The starting design is a nanobody (VHH) that lies across the strands and neighbouring loops of its target, DNA-binding protein G5P from Inoviridae sp.

Target sequence: MNLVIEFFKEDESVLIRDIPANANRGALKLYYQIAYAHTGNKFPVMFNINLEEGQPPYKAGQYSLSQESFTVGQYDRFELARRLILVPIQK

Starting design: QVQLQESGGGLVQPGGSLRLSCAASGSISSNYVMGWYRQAPGKQREPVAISFSDGDTLYAEPVKGRFTISRDNAQNKVYLQMNSLKPEDTAVYYCWLRDLSTGEDSWGQGTQVTVSS

Backbone model:
Amino acid sequence: MNLVIEFFKEDESVLIRDIPANANRGALKLYYQIAYAHTGNKFPVMFNINLEEGQPPYKAGQYSLSQESFTVGQYDRFELARRLILVPIQK
Amino acid sequence: QVQLQESGGGLVQPGGSLRLSCAASGSISSNYVMGWYRQAPGKQREPVAISFSDGDTLYAEPVKGRFTISRDNAQNKVYLQMNSLKPEDTAVYYCWLRDLSTGEDSWGQGTQVTVSS
Repeated sequence: MNLVIEFFKEDESVLIRDIPANANRGALKLYYQIAYAHTGNKFPVMFNINLEEGQPPYKAGQYSLSQESFTVGQYDRFELARRLILVPIQK
Repeated sequence: QVQLQESGGGLVQPGGSLRLSCAASGSISSNYVMGWYRQAPGKQREPVAISFSDGDTLYAEPVKGRFTISRDNAQNKVYLQMNSLKPEDTAVYYCWLRDLSTGEDSWGQGTQVTVSS
């Protein structure tokens, strides 16, 4: 049971979300890339994957989640980490 | 099927502004993403700005701070305000819609934006 994440050639770029400053902190930038999760349904689900500043976008292709993509959240629940780490699937 | 009609492209001087519009019609579900991609000559089509149904927006780095996407959910329209235009913004701009219920993508025919003196 492997979740496949796919990137398309036209989406090999970094997208930015600016979070405006408030009274107690300065403005923040968050970095994303458009990705598609193959969940076993008829069509893959679009989502935004978080990137670190300076991280190059993933190249087009298919990927799997690394073990670092999982964590234990609040109340000891197993869940996905905020930043997913993807590993290419050898073709 | 969804049809997308772009308007607002043209020729503009560097530093100028343009506002692109796109109207979606046809069989549109209540859950969709709209945005703009562009393709410059000899380059791969790339995302410019994406507006999600919850109001979240994402921008490509070269346009951040200069371009603003906005959305009229009642009329199924999306707009791209392009300010401080540069020659490198010259491209065909495509309206894009992804229906999140069906997973289908729809594309407009494109509108030319040319930035030159």

Residues are numbered sequentially along each chain, not by an antibody scheme. In the binder's CDR2, Leu58 rests on target Leu15, Arg17 and Tyr32, and Tyr59 shares a backbone hydrogen bond with target Ile16. In its CDR3, Trp96 and Arg98 lie against target Met46. Its framework also takes part, with Tyr37 hydrogen bonding to target Asp11 and Lys64 forming a salt bridge with target Asp18. Every structure and binding outcome here is computed, not measured.

## Trial 1

If the starting design acquires F52Y/D56G/L58F/Y59G, which way does predicted binding move?

Result: Sharply downward. The variant cannot be placed reliably on the target. Gly56 cannot keep binder Asp56's salt bridge to target Arg17, and two new glycines may loosen CDR2, but no single edit can be blamed.

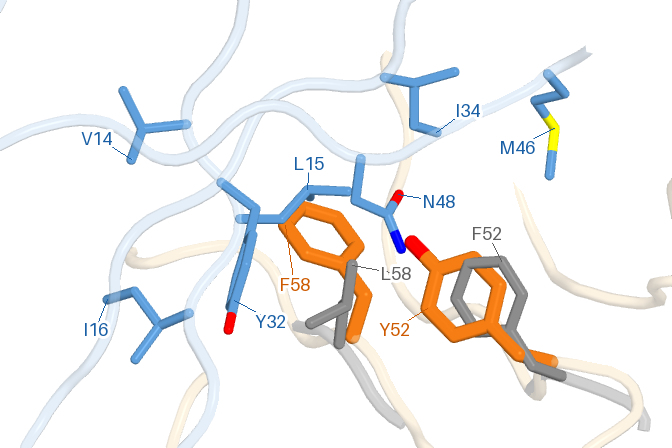
L58F and F52Y overlaid on the earlier pose, with old side chains gray, new ones orange, and target residues including Leu15, Tyr32 and Met46 blue. Throughout, dashed lines are the polar contacts of just the one model drawn; the text goes by what most predictions agree on, which may be fewer bonds.

## Trial 2

Suppose F52L/D56Q/R98V/G103V were present. Would this be a poorer binder?

Result: No, it is predicted to be about as good, though it sits differently. Binder residue 52 leaves target Met46 and Asn48 for Asn50, and binder Gln56 hydrogen bonds to the backbone of target Asn50 and Leu84. Both new valines meet target Ile19. The new contacts seem only to offset those lost, and the starting design stays.

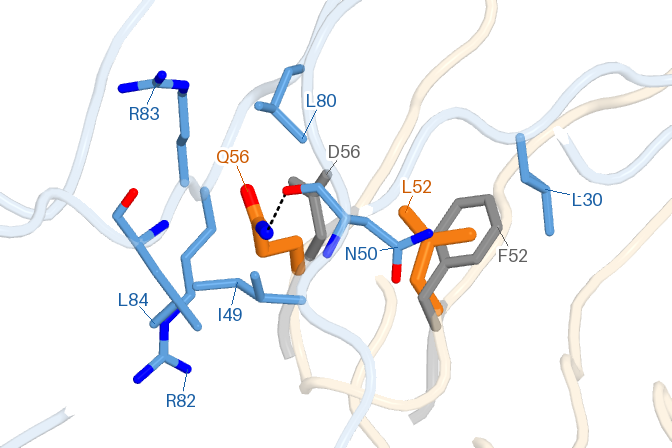
D56Q and F52L near target Asn50, Arg83 and Leu84, with the old binder overlaid on the new pose.

## Trial 3

Does the R98L variant enhance binding to the target?

Result: No, it greatly reduces predicted binding, and no dependable pose emerges. Binder Arg98 lies against target Tyr36 and Met46 and hydrogen bonds to the backbone of target Pro44. Leucine cannot make that bond, which may matter in the starting design.

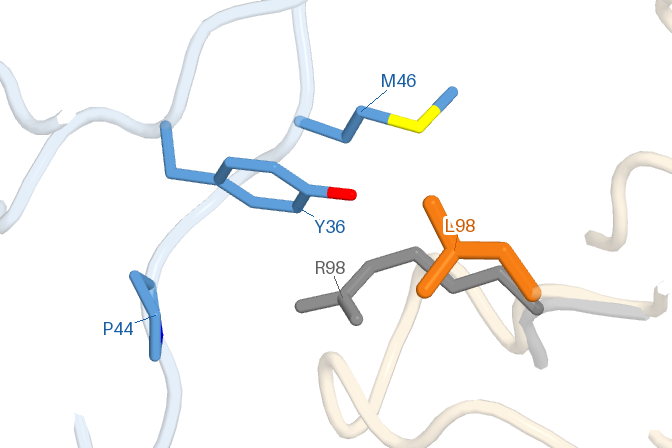
R98L overlaid on the earlier pose, beside target Tyr36, Pro44 and Met46.

## Trial 4

Would Y59R make this binder worse or better at binding the target?

Result: Far better, by prediction. Binder Arg59 keeps the backbone bond to target Ile16, now packs against that residue, and takes over the salt bridge to target Asp18 from binder Lys64. A long, positive side chain probably suits this pairing of a hydrophobic residue and an acid, despite the like charge of target Lys29 nearby. Y59R is carried forward.

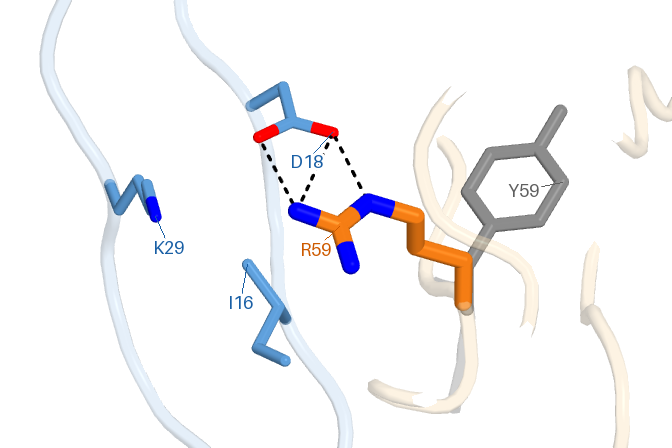
Y59R with target Ile16, Asp18 and Lys29.

## Trial 5

If the running best acquires G103N, in which direction does binding move?

Result: Upward, as modelled. Binder Gly103 only grazes target Phe43 and Pro44, whereas asparagine settles against both and against target Val45. The added side chain probably fills space beside this target loop. G103N joins Y59R in the running best.

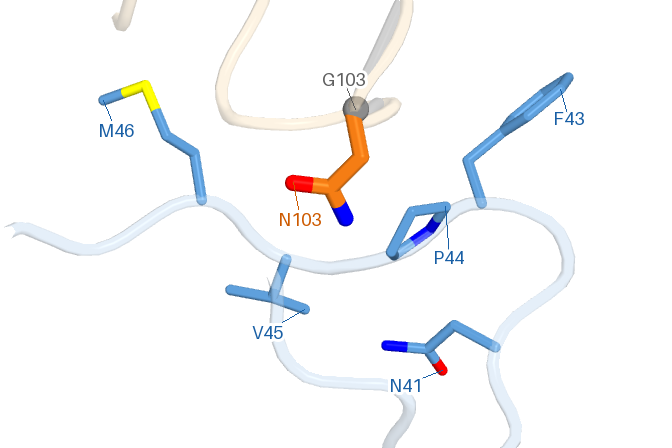
G103N with target Phe43, Pro44 and Val45.

## Trial 6

Suppose F52L were present. Would the nanobody become a poorer binder?

Result: No, predicted binding is about as good as before. In the running best, Phe52 only brushes target Met46 and Asn48, and leucine brushes just the latter. The ring apparently contributes little here. The edit is not kept.

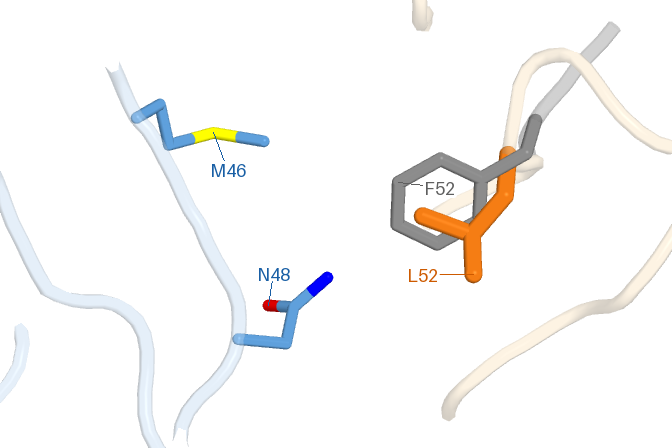
F52L with target Met46 and Asn48.

## Trial 7

Does R59Y enhance binding to the target?

Result: No, it reduces predicted binding severely, leaving the pose uncertain. Tyrosine cannot replace binder Arg59's salt bridge to target Asp18, a likely reason for the drop. The contacts do not explain why the starting design, which also has Tyr59, finds a pose while this variant does not.

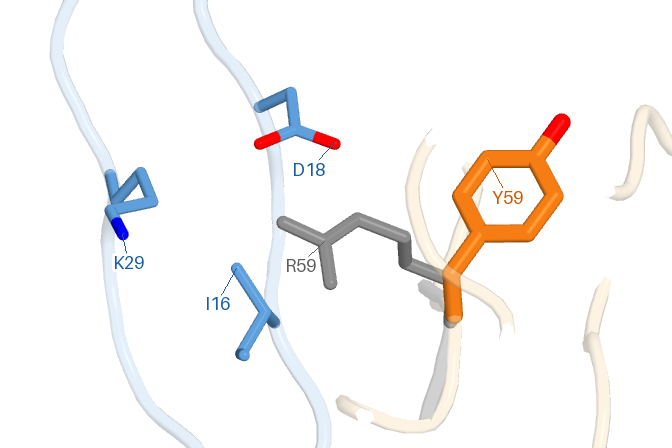
R59Y overlaid on the earlier pose, near target Ile16, Asp18 and Lys29.

## Trial 8

Hypothetically, would D105R make binding worse or better?

Result: Worse, in the prediction. Binder Asp105 hardly reaches target Tyr36, while arginine lies against target Phe8 and Tyr36 and forms a salt bridge with target Glu10. However, binder Arg45 loses its own bridge to that glutamate, so the two arginines may be competing for one partner.

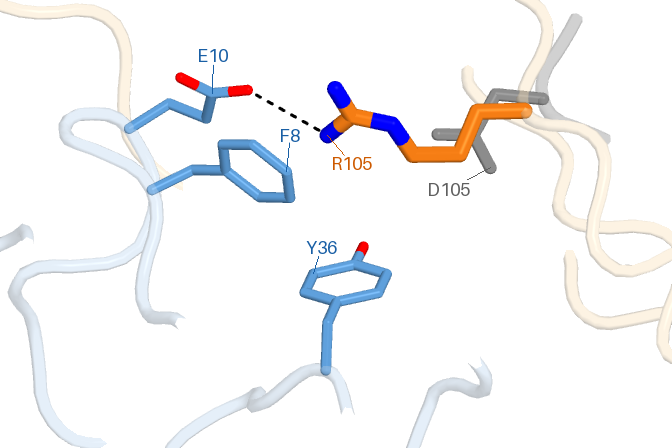
D105R with target Phe8, Glu10 and Tyr36.

## Trial 9

If the running best takes on T57E/L58A/R59F/E104R, where does predicted binding go?

Result: Downward. Binder Ala58 only skims target Leu15, Arg17 and Tyr32, which leucine covered. Binder Phe59 keeps the backbone bond but loses the salt bridge to target Asp18. Contacts at binder positions 57 and 104 are unchanged, so the losses at 58 and 59 are the likelier causes, though neither is isolated.

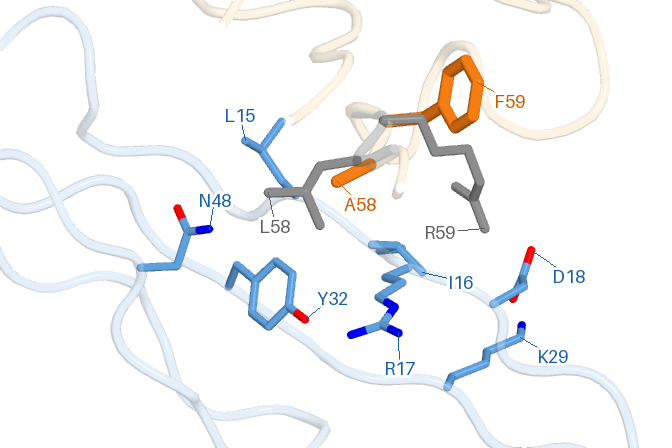
R59F and L58A with target Leu15, Ile16, Asp18 and Tyr32.

## Trial 10

Suppose the binder carried L58D/R59M/W96V/T102K. Would it be a poorer one?

Result: Yes, a far poorer one by prediction, with no trustworthy placement. Binder Asp58 would bring a charge against target Leu15 and Tyr32, methionine cannot form a salt bridge with target Asp18, and valine offers target Met46 less surface than tryptophan. Any of these could contribute.

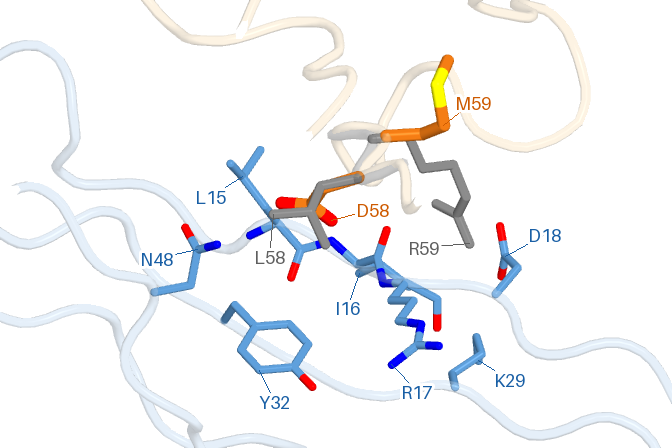
L58D and R59M overlaid on the earlier pose, near target Leu15, Asp18 and Tyr32.

## Trial 11

Does the R59H variant strengthen binding?

Result: No, computed binding falls steeply, and the pose is unresolved. Histidine is shorter than arginine and mostly uncharged, so it probably cannot both lie along target Ile16 and pair with target Asp18.

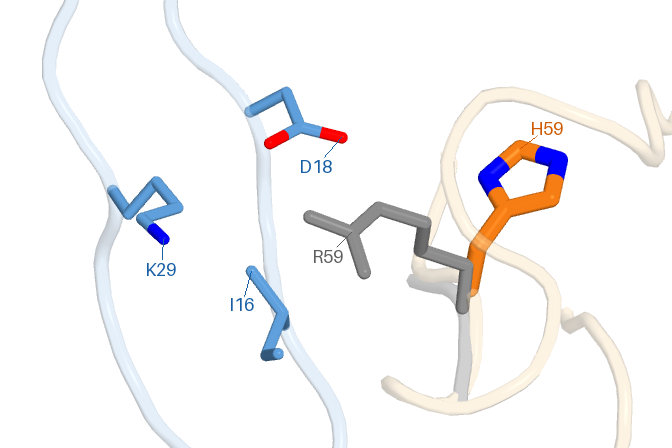
R59H overlaid on the earlier pose, beside target Ile16, Asp18 and Lys29.

## Trial 12

Would F52N/L58M/R98L/D105R leave this binder worse or better at binding?

Result: Better, as predicted. Binder Asn52 gains a hydrogen bond to target Asn48. Binder Met58 keeps target Leu15 and Tyr32 while exchanging Arg17 for Asn48. Binder Leu98 holds target Tyr36 and Met46 without the bond to Pro44, and binder Arg105 again takes the salt bridge to target Glu10 from binder Arg45.

R98L and D105R each hurt alone in earlier designs, so either their effects depend on context or the other edits outweigh them. All four are carried forward.

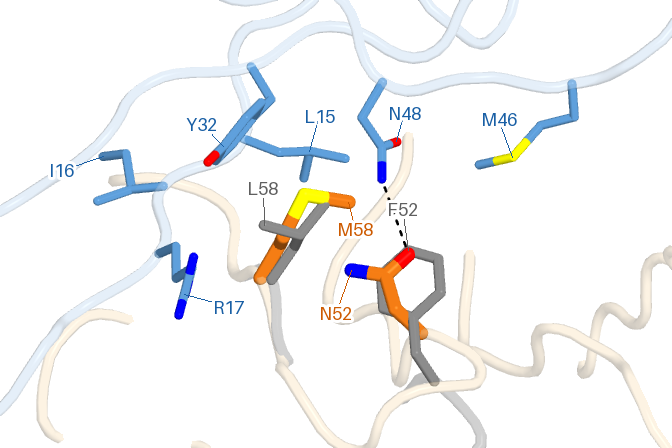
L58M and F52N with target Leu15, Tyr32 and Asn48.

## Trial 13

If I50L/R59N/L98Q/R105K enters the running best, which way does binding move?

Result: Far downward, in the prediction, and the binder finds no clear position. Asparagine removes the charge facing target Asp18, while glutamine brings a polar group to target Tyr36 and Met46. The two milder edits could also disturb contacts with target Ile34 and Glu10, so the cause cannot be separated out.

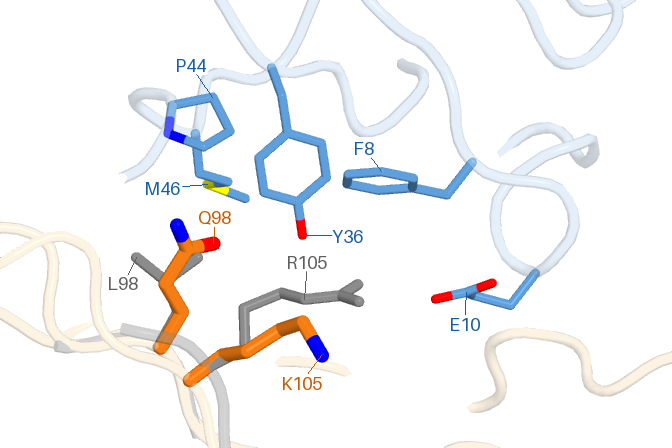
R105K and L98Q overlaid on the earlier pose, near target Glu10, Tyr36 and Met46.

## Trial 14

Suppose N52Y/R59Y/L98G/N103A were present. Would binding be poorer?

Result: Yes, it is expected to be much poorer, and no reliable complex is found. R59Y has already been costly alone. The other edits replace the hydrogen bond partner of target Asn48 and cut back side chains covering target Tyr36, Met46, Phe43 and Val45, which may add to the loss.

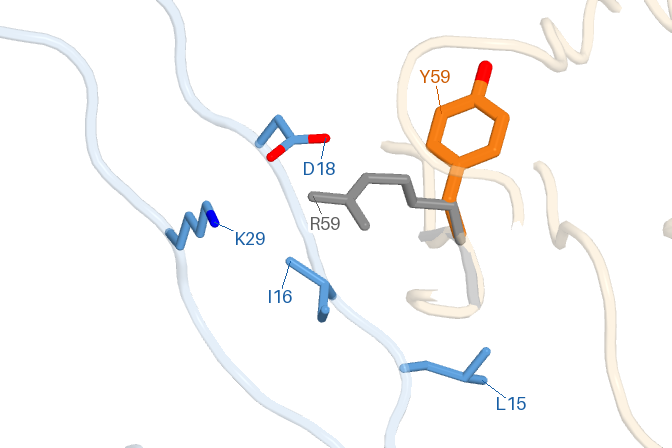
R59Y overlaid on the earlier pose, with target Leu15, Ile16, Asp18 and Lys29.

## Trial 15

Does N103I enhance binding to the target?

Result: No, it greatly reduces modelled binding. Like asparagine, binder Ile103 meets target Phe43 and Val45, and it adds target Pro44, while binder Glu104 loses contact with target Phe43. A rigid, branched, nonpolar side chain may fit poorly here, but these small contact changes do not explain so large a drop.

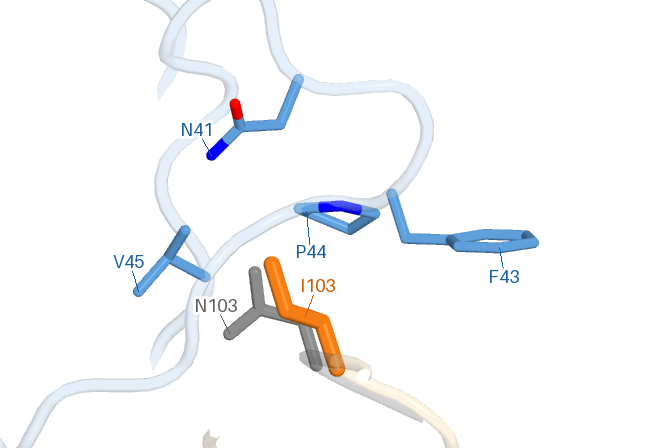
N103I with target Asn41, Phe43, Pro44 and Val45.

## Trial 16

Hypothetically, would N103H make this binder worse or better?

Result: Neither, as far as the prediction shows. Binder His103 keeps asparagine's contacts with target Phe43 and Val45. Set beside isoleucine, this suggests that the position suits a polar side chain with no branch next to the backbone. The running best retains Asn103.

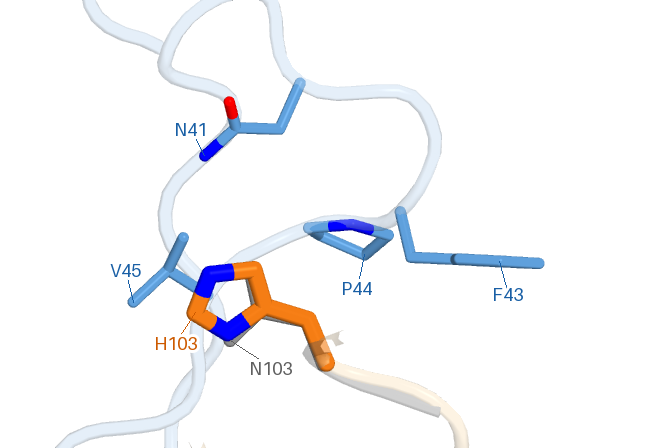
N103H with target Asn41, Phe43, Pro44 and Val45.

## Trial 17

If the running best acquires N52Y/T57L/R59Y/L98G, where does predicted binding move?

Result: Steeply downward, with no settled pose. As in trial 14, the binder gives up the side chains that engage target Asn48, Asp18, Tyr36 and Met46. Binder Thr57 makes only glancing contact with target Ile16 and Arg17, and leucine there does not rescue the combination.

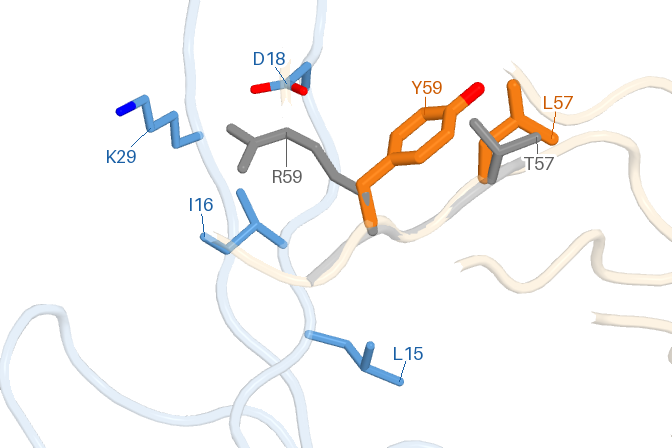
R59Y and T57L overlaid on the earlier pose, near target Ile16, Asp18 and Lys29.

## What the target wants

The overall best comes from trial 12 and carries F52N/L58M/Y59R/R98L/G103N/D105R. It is predicted to bind far better than the start, with a confidently modelled interface.

Final design: QVQLQESGGGLVQPGGSLRLSCAASGSISSNYVMGWYRQAPGKQREPVAISNSDGDTMRAEPVKGRFTISRDNAQNKVYLQMNSLKPEDTAVYYCWLLDLSTNERSWGQGTQVTVSS

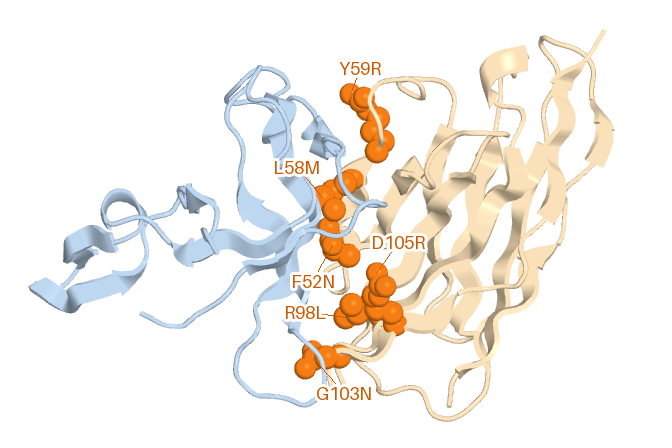
The whole final complex, with the target pale blue, the binder pale orange and side chains that differ from the start as orange spheres.

The predictions most clearly favor arginine at binder position 59, where it combines a backbone bond and packing at target Ile16 with a salt bridge to target Asp18. At binder position 103 they favor asparagine against target Phe43 and Val45, with histidine about as good.

As a group, they also favor a hydrogen bond from binder Asn52 to target Asn48, hydrophobic Met58 over target Leu15 and Tyr32, hydrophobic Leu98 over target Tyr36 and Met46, and positive Arg105 beside target Glu10. The binder's framework residues Tyr37, Gln44, Arg45 and Trp107 cover the target loop from Lys9 to Asp11, although no trial tests them.

The predictions disfavor replacing binder Arg59, since every variant that does so fares worse, and they disfavor isoleucine at 103. Small or charged residues at binder position 58, and glycine or glutamine at 98, appear only in losing combinations and call for caution. R98L and D105R are disfavored as lone edits where tried, and belong to a predicted gain only together with F52N and L58M.